Substitutions in a nanobody directed at a DUF5615 domain-containing protein

The target is a DUF5615 domain-containing protein from Gammaproteobacteria, possibly a single domain of it. Its site is mainly helical, bordered by strand and loop residues, and mixes hydrophobic with charged side chains.

Target sequence: MRILLDENLPRKLKQAFPGHLVTTVGEMVWAGKKNGELLKLAEEVFEVLVTVDKSIQYQQNFTNRQLILVTLIVAHNQISYLLPLIPRVLKELQVAIPGQVINVGSP

Starting nanobody (VHH, 117 residues): DVQLVESGGGVVQPGGSLRLSCVASGYSLSDMIIGWYRQAPGKEREKVAHITHLDMTVYADSAKGRFTISRDESKNTVYLQMNSLRPEDTAAYYCRALGFDTVKYYWGQGTLVTVSS

Backbone model:
């Protein structure tokens, strides 16, 4: 799948998605976009947006979008806290459909 | 703002090929996503292919393996090479741009493609 990592995720996380094409908001030159603007750009090219911003799913409508939202729930936005979640993200993506909102985390 | 001019449409026989061009002005290819939509008579407009400034491409299932989207940044132009054309490819083909700054859609006037014996 084509996966977009939002600008707040560490770049090293790109390597955690074997078999997928992973690009960052920074690489696309989309840094600083408002969430609605980012989603409009992202759904044209990407199938998945991965974020730590819990508010996106409540402030944005995914029902009609061609984009899957994955929200990572972590105590700290650091690679050591994010990496353990990725195997479960990959499993969820195997059965995910466009417009689905997925939360993955360690409560 | 952004102006898009399509060309390359015409009448071809089944199995033939056409290359569509979309010349953009007022904005650089490095700052937008450009692609092709089509609308057959009595049908809704549908996505065909898009390309980004990083040469990332997206194709509709109906286009995969037959159509190739490409860009030439020096000419600010996006191409759609259409091979193995079928009668169901008959449609008006529209270039569409999505600019990174404005986050707005810009449309060309369209070019007609007719595939018939």
């Amino acid at each position: 799948m084509r996966i977009l990592l939002d600008e707040n995720l560490p770049r090293k996380l790109k390597q955690a998605f074997p078999g997928h094409l992973v690009t960052t908001v920074g690489e696309m030159v989309w840094a600083g976009k408002k969430n609605g603007e980012l989603l409009k750009l992202a759904e044209e090219v990407f199938e998945v947006l991965v974020t730590v911003d819990k508010s996106i799913q409540y402030q944005q409508n995914f029902t009609n979008r061609q984009l899957i939202l994955v929200t990572l729930i972590v105590a700290h936005n650091q690679i050591s806290y994010l990496l353990p979640l990725i195997p479960r993200v990959l499993k969820e993506l195997q059965v995910a459909i466009p417009g689905q909102v997925i939360n993955v985390g360690s409560p | 703002d952004v102006q898009l001019v399509e060309s390359g449409g015409g009448v071809v026989q089944p199995g033939g090929s056409l290359r569509l061009s979309c010349v953009a002005s007022g904005y650089s290819l490095s700052d937008m996503i450009i692609g092709w939509y089509r609308q057959a008579p009595g049908k809704e407009r549908e996505k065909v292919a898009h390309i980004t400034h990083l040469d990332m491409t997206v194709y509709a299932d109906s286009a995969k393996g037959r159509f190739t989207i490409s860009r030439d940044e020096s000419k600010n132009t996006v191409y759609l090479q259409m091979n193995s054309l079928r009668p169901e490819d008959t449609a008006a083909y529209y270039c569409r741009a999505l600019g990174f700054d404005t986050v707005k859609y810009y449309w060309g006037q369209g070019t007609l493609v007719t595939v018939s014996s």

Numbering runs sequentially along each chain rather than by an antibody scheme. All structures and outcomes are computed predictions, not laboratory measurements.

In the starting design, the binder's Ile33 (CDR1) and Thr52, His53, Met56 and Val58 (CDR2) cover a hydrophobic patch formed by the target's Met28, Trp30, Val45 and Phe46. CDR3 lies along target Glu37, Lys40, Leu41 and Glu44 and reaches Trp30 and Lys33. Target Glu44 forms a salt bridge with binder Arg96 and hydrogen bonds with Lys47, His50 and Tyr105. Each candidate is built on and compared with the running best, initially this design.

The first substitution is H53R in CDR2, and predicted binding worsens sharply. The binder's His53 packs against target Met28 and hydrogen-bonds to its backbone. The arginine variant cannot be placed reliably, so contacts do not reveal the cause.

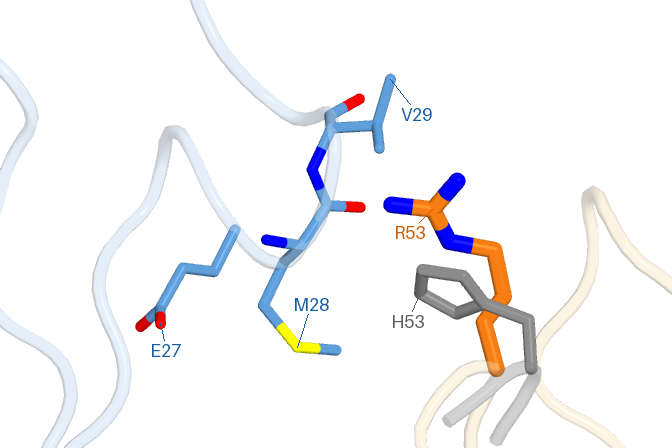
H53R overlaid on the earlier pose near target Glu27, Met28 and Val29, with the old side chain gray, the new one orange and target residues blue. Throughout, dashed lines are the polar contacts of just the one model drawn; some don't hold up in repeat predictions, and the text doesn't count them.

Our model suggests that V103H in CDR3 greatly hinders recognition of the target. The binder's Val103 rests on target Glu37 and Lys40 and makes a backbone hydrogen bond to Lys40. No dependable pose emerges with histidine, whose larger, polar ring may fit poorly against this helix.

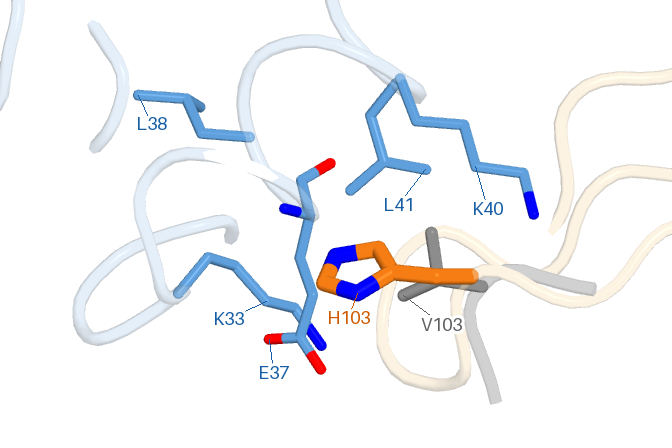
V103H overlaid on the earlier pose near target Glu37, Lys40 and Leu41.

For G99M in CDR3, the predicted binding outlook is neutral. Glycine and methionine both only graze target Leu41, so the added side chain finds little to grip. Binder Tyr105 loses its hydrogen bond to target Glu44 without evident cost. The substitution is not retained.

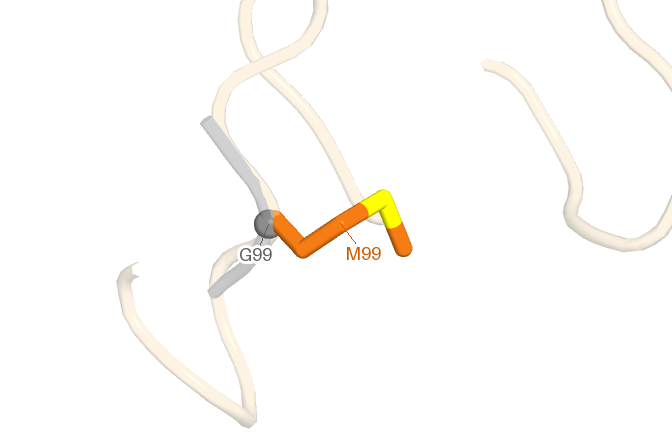
G99M, with no target residue close enough to be drawn.

When I33V is applied in CDR1, contact with the target is expected to weaken greatly. The binder's Ile33 sits against target Trp30 and Val45, whereas the valine variant has no convincing pose. Valine is only one carbon smaller, which suggests that this patch needs a close fit.

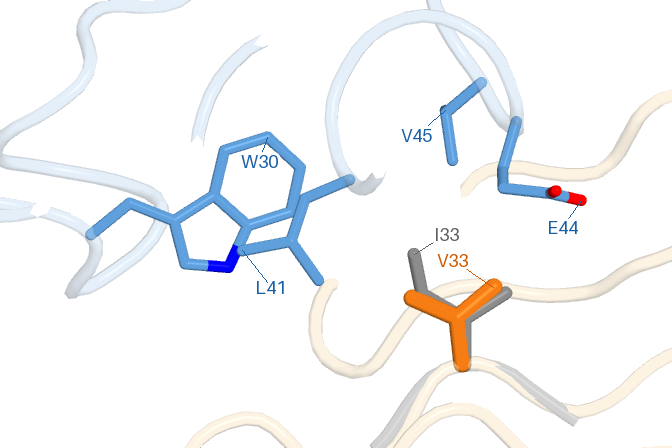
I33V overlaid on the earlier pose near target Trp30, Leu41, Glu44 and Val45.

With V58L in CDR2 and Y105F in CDR3, predicted affinity stays level with the running best. Binder residue 58 shifts from target Val45 to Arg2. Phe105 still lies against target Lys40 and, lacking a hydroxyl, packs on Glu44 instead of hydrogen-bonding to it. Elsewhere, binder Ile33 leaves Trp30, Met56 leaves Val45 and His50 loses its bond to Glu44. Gains and losses may offset, and neither substitution is kept.

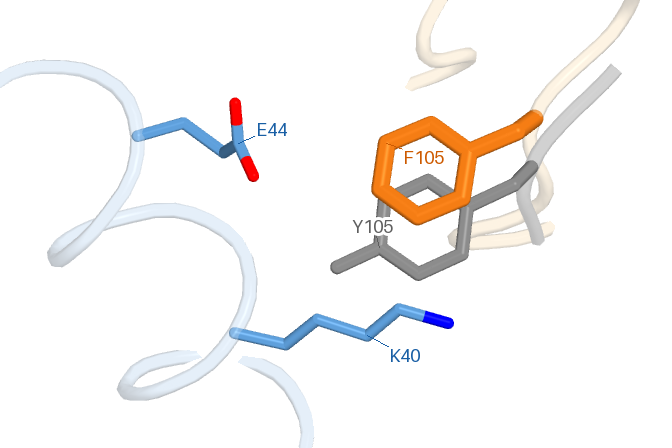
Y105F beside target Lys40 and Glu44.

The predicted effect of H53L is that binding gets much weaker. Leucine could in principle pack against target Met28, but its side chain cannot hydrogen-bond as histidine can. The complex is too uncertain to confirm that explanation.

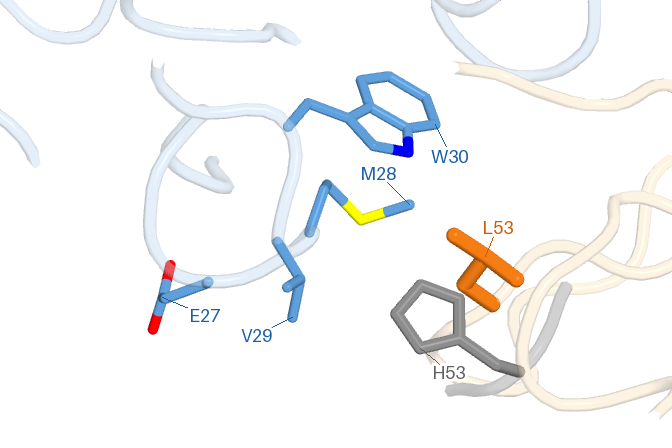
H53L overlaid on the earlier pose near target Glu27, Met28, Val29 and Trp30.

The next candidate combines I33K and Y105H, and predicted binding falls steeply. It has no reliable pose. Lysine puts a charge where isoleucine meets the target's hydrophobic Trp30 and Val45, while histidine shortens the side chain reaching Lys40 and Glu44. Either could be responsible.

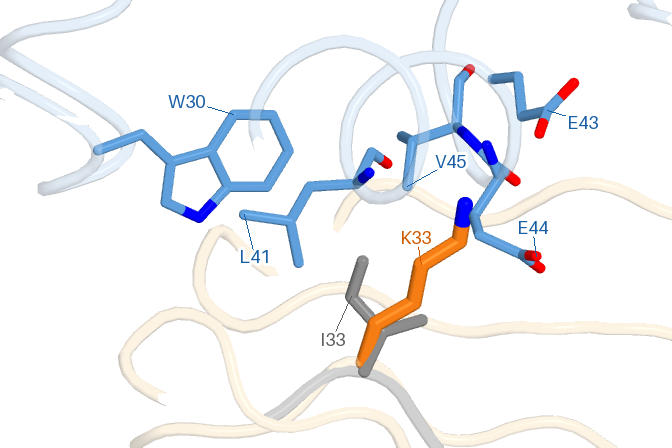
I33K overlaid on the earlier pose near target Trp30, Leu41, Glu43, Glu44 and Val45.

The model indicates that L98E in CDR3 severely impairs recognition. The binder's Leu98 nestles against target Leu41 and Glu44, and the variant cannot be placed with confidence. Glutamate probably both spoils the hydrophobic contact and repels Glu44.

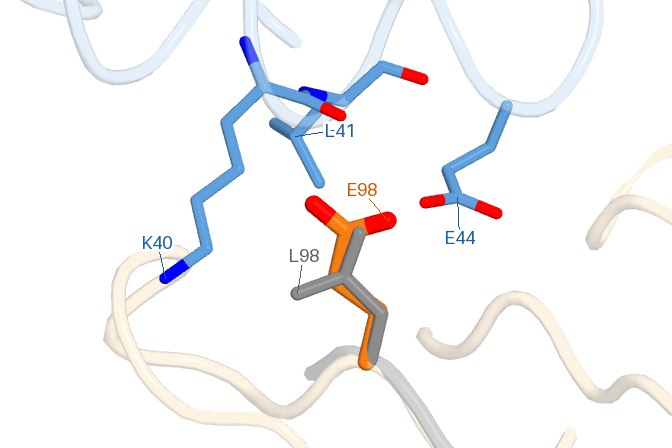
L98E overlaid on the earlier pose near target Lys40, Leu41 and Glu44.

For I33L with T52I, the computed binding outlook is negative. Binder Ile52 keeps threonine's contacts with target Met28 and Val45, but Leu33 moves from Trp30 and Val45 to Glu44. That glutamate gains a salt bridge with framework Lys47 while losing the His50 hydrogen bond and Leu98 packing. Altered branching at position 33 may disturb the fit, although neither substitution is tested alone.

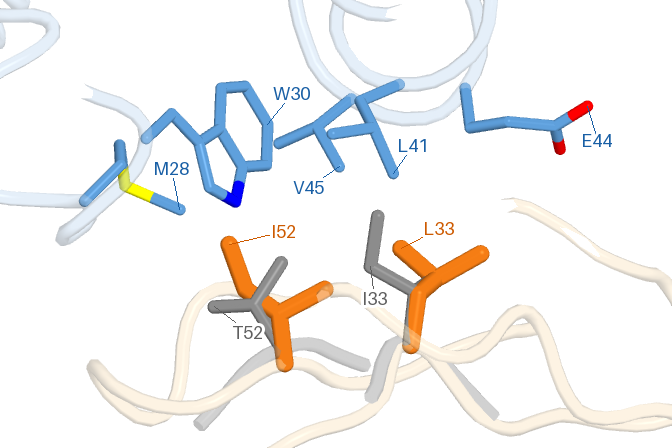
I33L and T52I beside target Met28, Trp30, Leu41, Glu44 and Val45.

With H53P, binding is expected to weaken. Proline makes no consistent contact with the target, so both the packing and the hydrogen bond to target Met28 disappear. Its short, rigid ring appears unable to reach that residue.

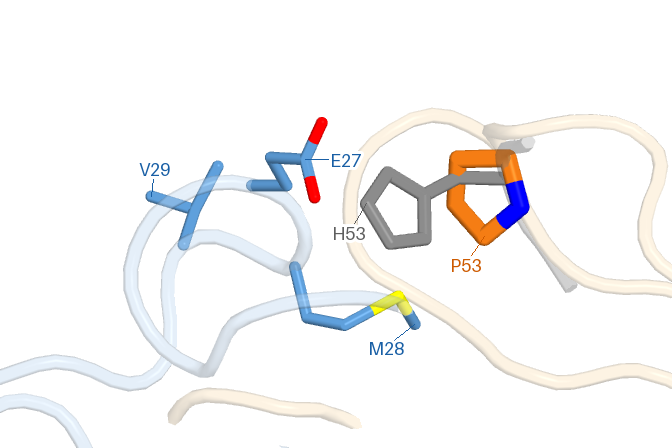
H53P near target Glu27, Met28 and Val29.

For L54E in CDR2, predicted affinity declines from the running best. Both side chains merely brush target Glu27 and Met28, so direct contacts do not explain the decline. Repulsion from Glu27 is a plausible cause.

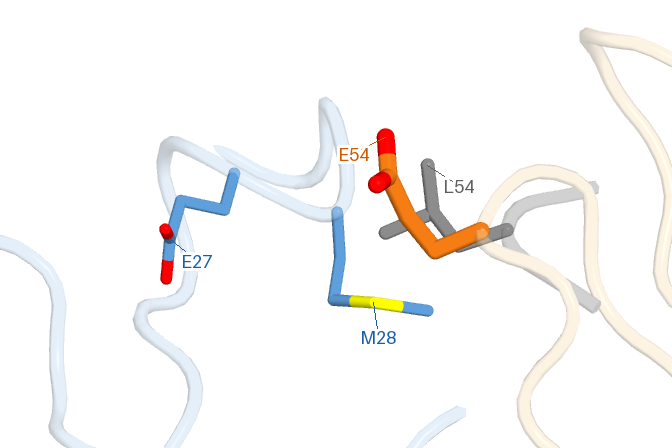
L54E near target Glu27 and Met28.

The expected effect of I33L with T52W is that binding gets far weaker. No trustworthy pose remains. Since the same leucine paired with Ile52 does less harm, tryptophan is probably too bulky for threonine's place against target Met28 and Val45.

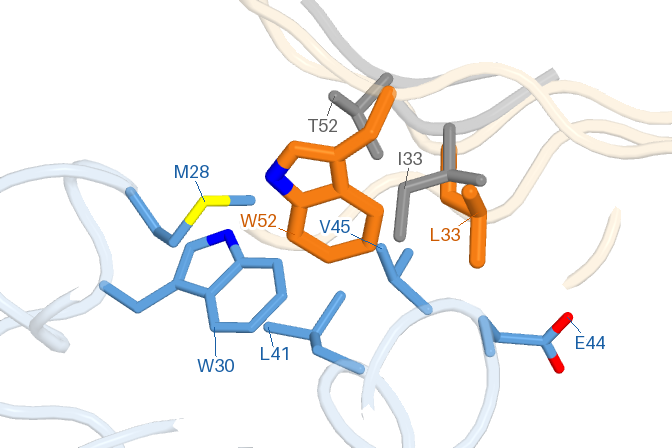
T52W and I33L overlaid on the earlier pose near target Met28, Trp30, Leu41, Glu44 and Val45.

The substitution F100V follows in CDR3, and predicted binding holds. Valine trades phenylalanine's contact with target Trp30 for one with Leu41 and preserves the backbone hydrogen bond to Lys33. Binder Tyr105 again loses its bond to Glu44. An aromatic ring thus appears optional here, though the running best keeps Phe100.

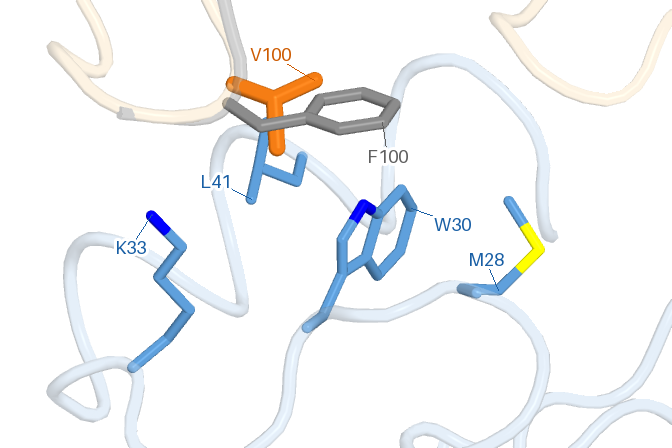
F100V near target Met28, Trp30, Lys33 and Leu41.

Our model suggests that F100H hinders recognition. The variant's placement is uncertain, so neither the Trp30 packing nor the Lys33 bond can be confirmed. Given that valine is tolerated, the polarity of histidine is a likelier problem than its size.

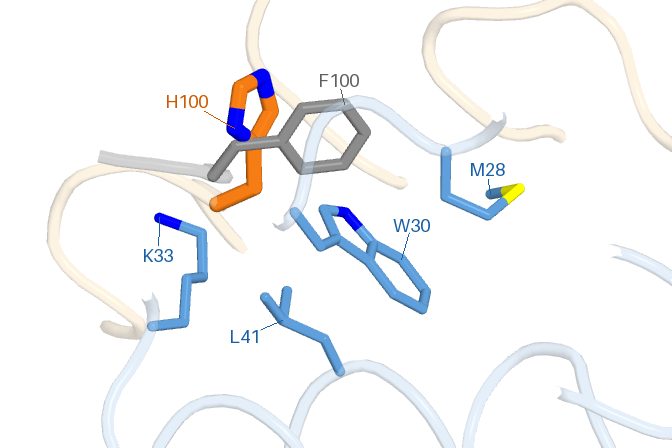
F100H near target Met28, Trp30, Lys33 and Leu41.

For H50N in CDR2, the predicted binding outlook is positive. Asparagine keeps histidine's hydrogen bond to target Glu44 and adds one to its backbone. Binder His53 also gains a bond to the backbone of target Glu27, and Leu54 settles against that residue. The compact amide may let CDR2 seat more closely. This candidate becomes the running best.

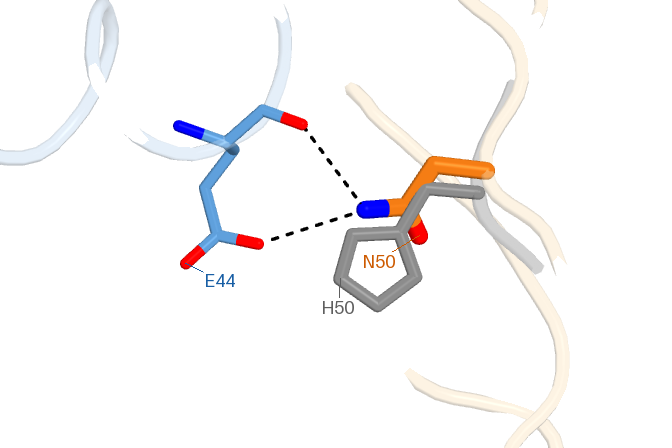
H50N beside target Glu44.

When M56L and G99L are added, binding is expected to strengthen. Binder Leu56 retains methionine's contacts with target Val45 and Phe46 and also reaches Leu21, while Leu99, like glycine, only skims Leu41. Elsewhere, binder Ile33 gains packing on Glu44, Leu54 on Met28, and Asp101 gains a backbone hydrogen bond to Lys33. The bonds from Asn50 and His53 to the backbones of Glu44 and Glu27 are lost. Fuller hydrophobic packing may explain the gain, but the substitutions cannot be credited separately. Both are carried forward.

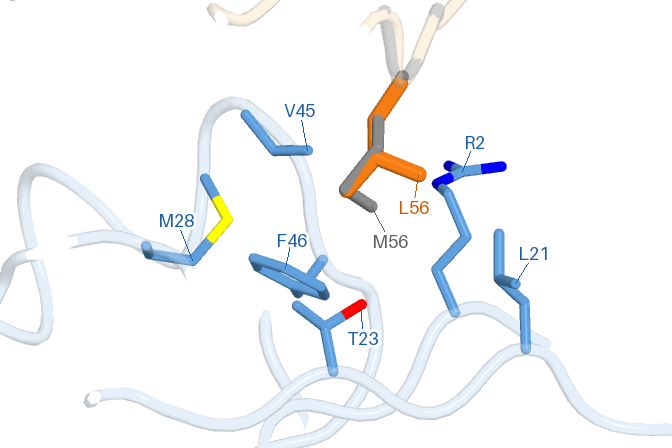
M56L near target Arg2, Leu21, Thr23, Met28, Val45 and Phe46.

With H53R applied to this background, predicted affinity improves on the running best. Binder His53 by now only packs against target Met28, and arginine extends that contact to Val29. Leu56 gains Met28, while Ile33 leaves Trp30, Thr52 leaves Met28 and Leu54 leaves Glu27. The same substitution is strongly unfavorable in the starting design, so its effect depends on the intervening changes, perhaps because histidine no longer has a hydrogen bond to lose. Arg53 is retained.

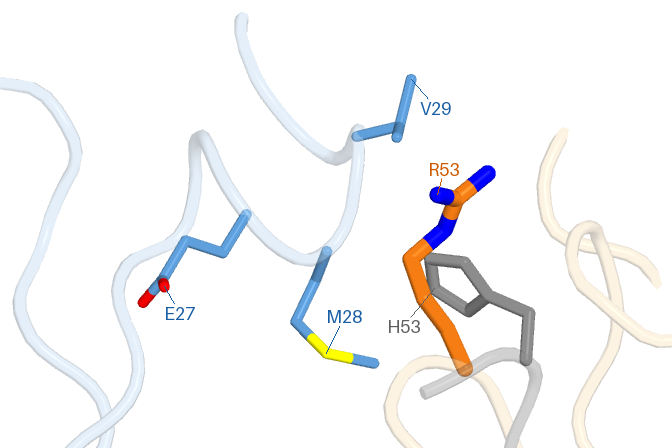
H53R beside target Glu27, Met28 and Val29.

The predicted effect of T52P with F100Y is that binding gets much weaker. Binder Pro52 still meets target Val45, and Tyr100 keeps both the Trp30 packing and the Lys33 backbone bond. However, Ile33 loses Leu41 and Val45, and Leu56 loses Leu21. Bonds gained from Asn50 and Arg53 to the backbones of Glu44 and Met28, and renewed Leu54 packing on Glu27, do not appear to compensate. Proline may distort CDR2, or tyrosine's hydroxyl may be poorly accommodated; their effects are not separated.

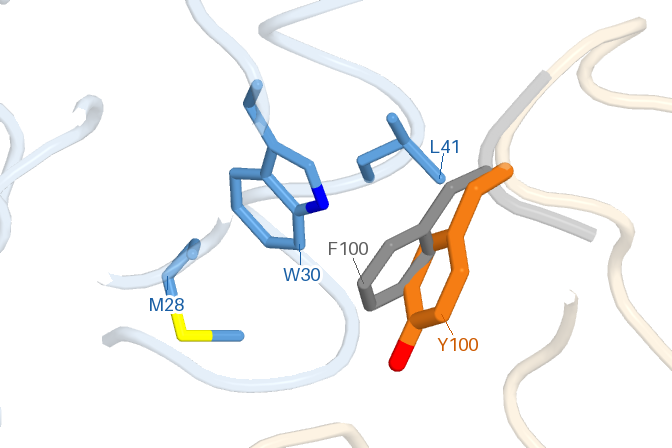
F100Y near target Met28, Trp30 and Leu41.

The best design overall carries H50N, H53R, M56L and G99L. It has a confidently modelled interface and is predicted to bind far better than the starting design.

Final sequence: DVQLVESGGGVVQPGGSLRLSCVASGYSLSDMIIGWYRQAPGKEREKVANITRLDLTVYADSAKGRFTISRDESKNTVYLQMNSLRPEDTAAYYCRALLFDTVKYYWGQGTLVTVSS

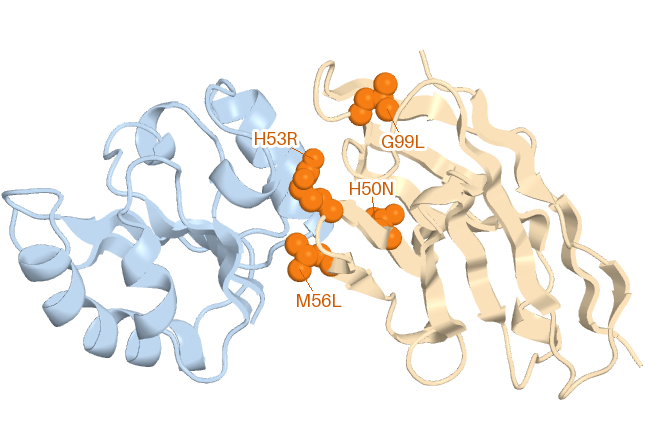
The final complex, with the target pale blue, the binder pale orange and side chains that differ from the start as orange spheres.

The predictions favor a binder that closely covers the target's Leu21, Met28, Trp30, Leu41, Val45 and Phe46 while supplying polar partners for Glu44. In this nanobody, that means isoleucine at 33, a small residue at 52, and hydrophobic side chains such as Leu56, Val58, Leu98 and Val103. Asn50 provides the hydrogen bond to Glu44 and Arg96 the salt bridge. Position 100 accepts phenylalanine or valine, with its backbone bonded to target Lys33, and binder Tyr105 appears to contribute packing on Lys40 without needing its hydrogen bond. Arginine at 53 is favored only with the changes at 50, 56 and 99 in place. The predictions argue against reshaping Ile33, placing acids at 54 or 98 near the target's glutamates, using histidine at 100 or 103, putting leucine or proline at 53 in the starting design, and adding great bulk at 52.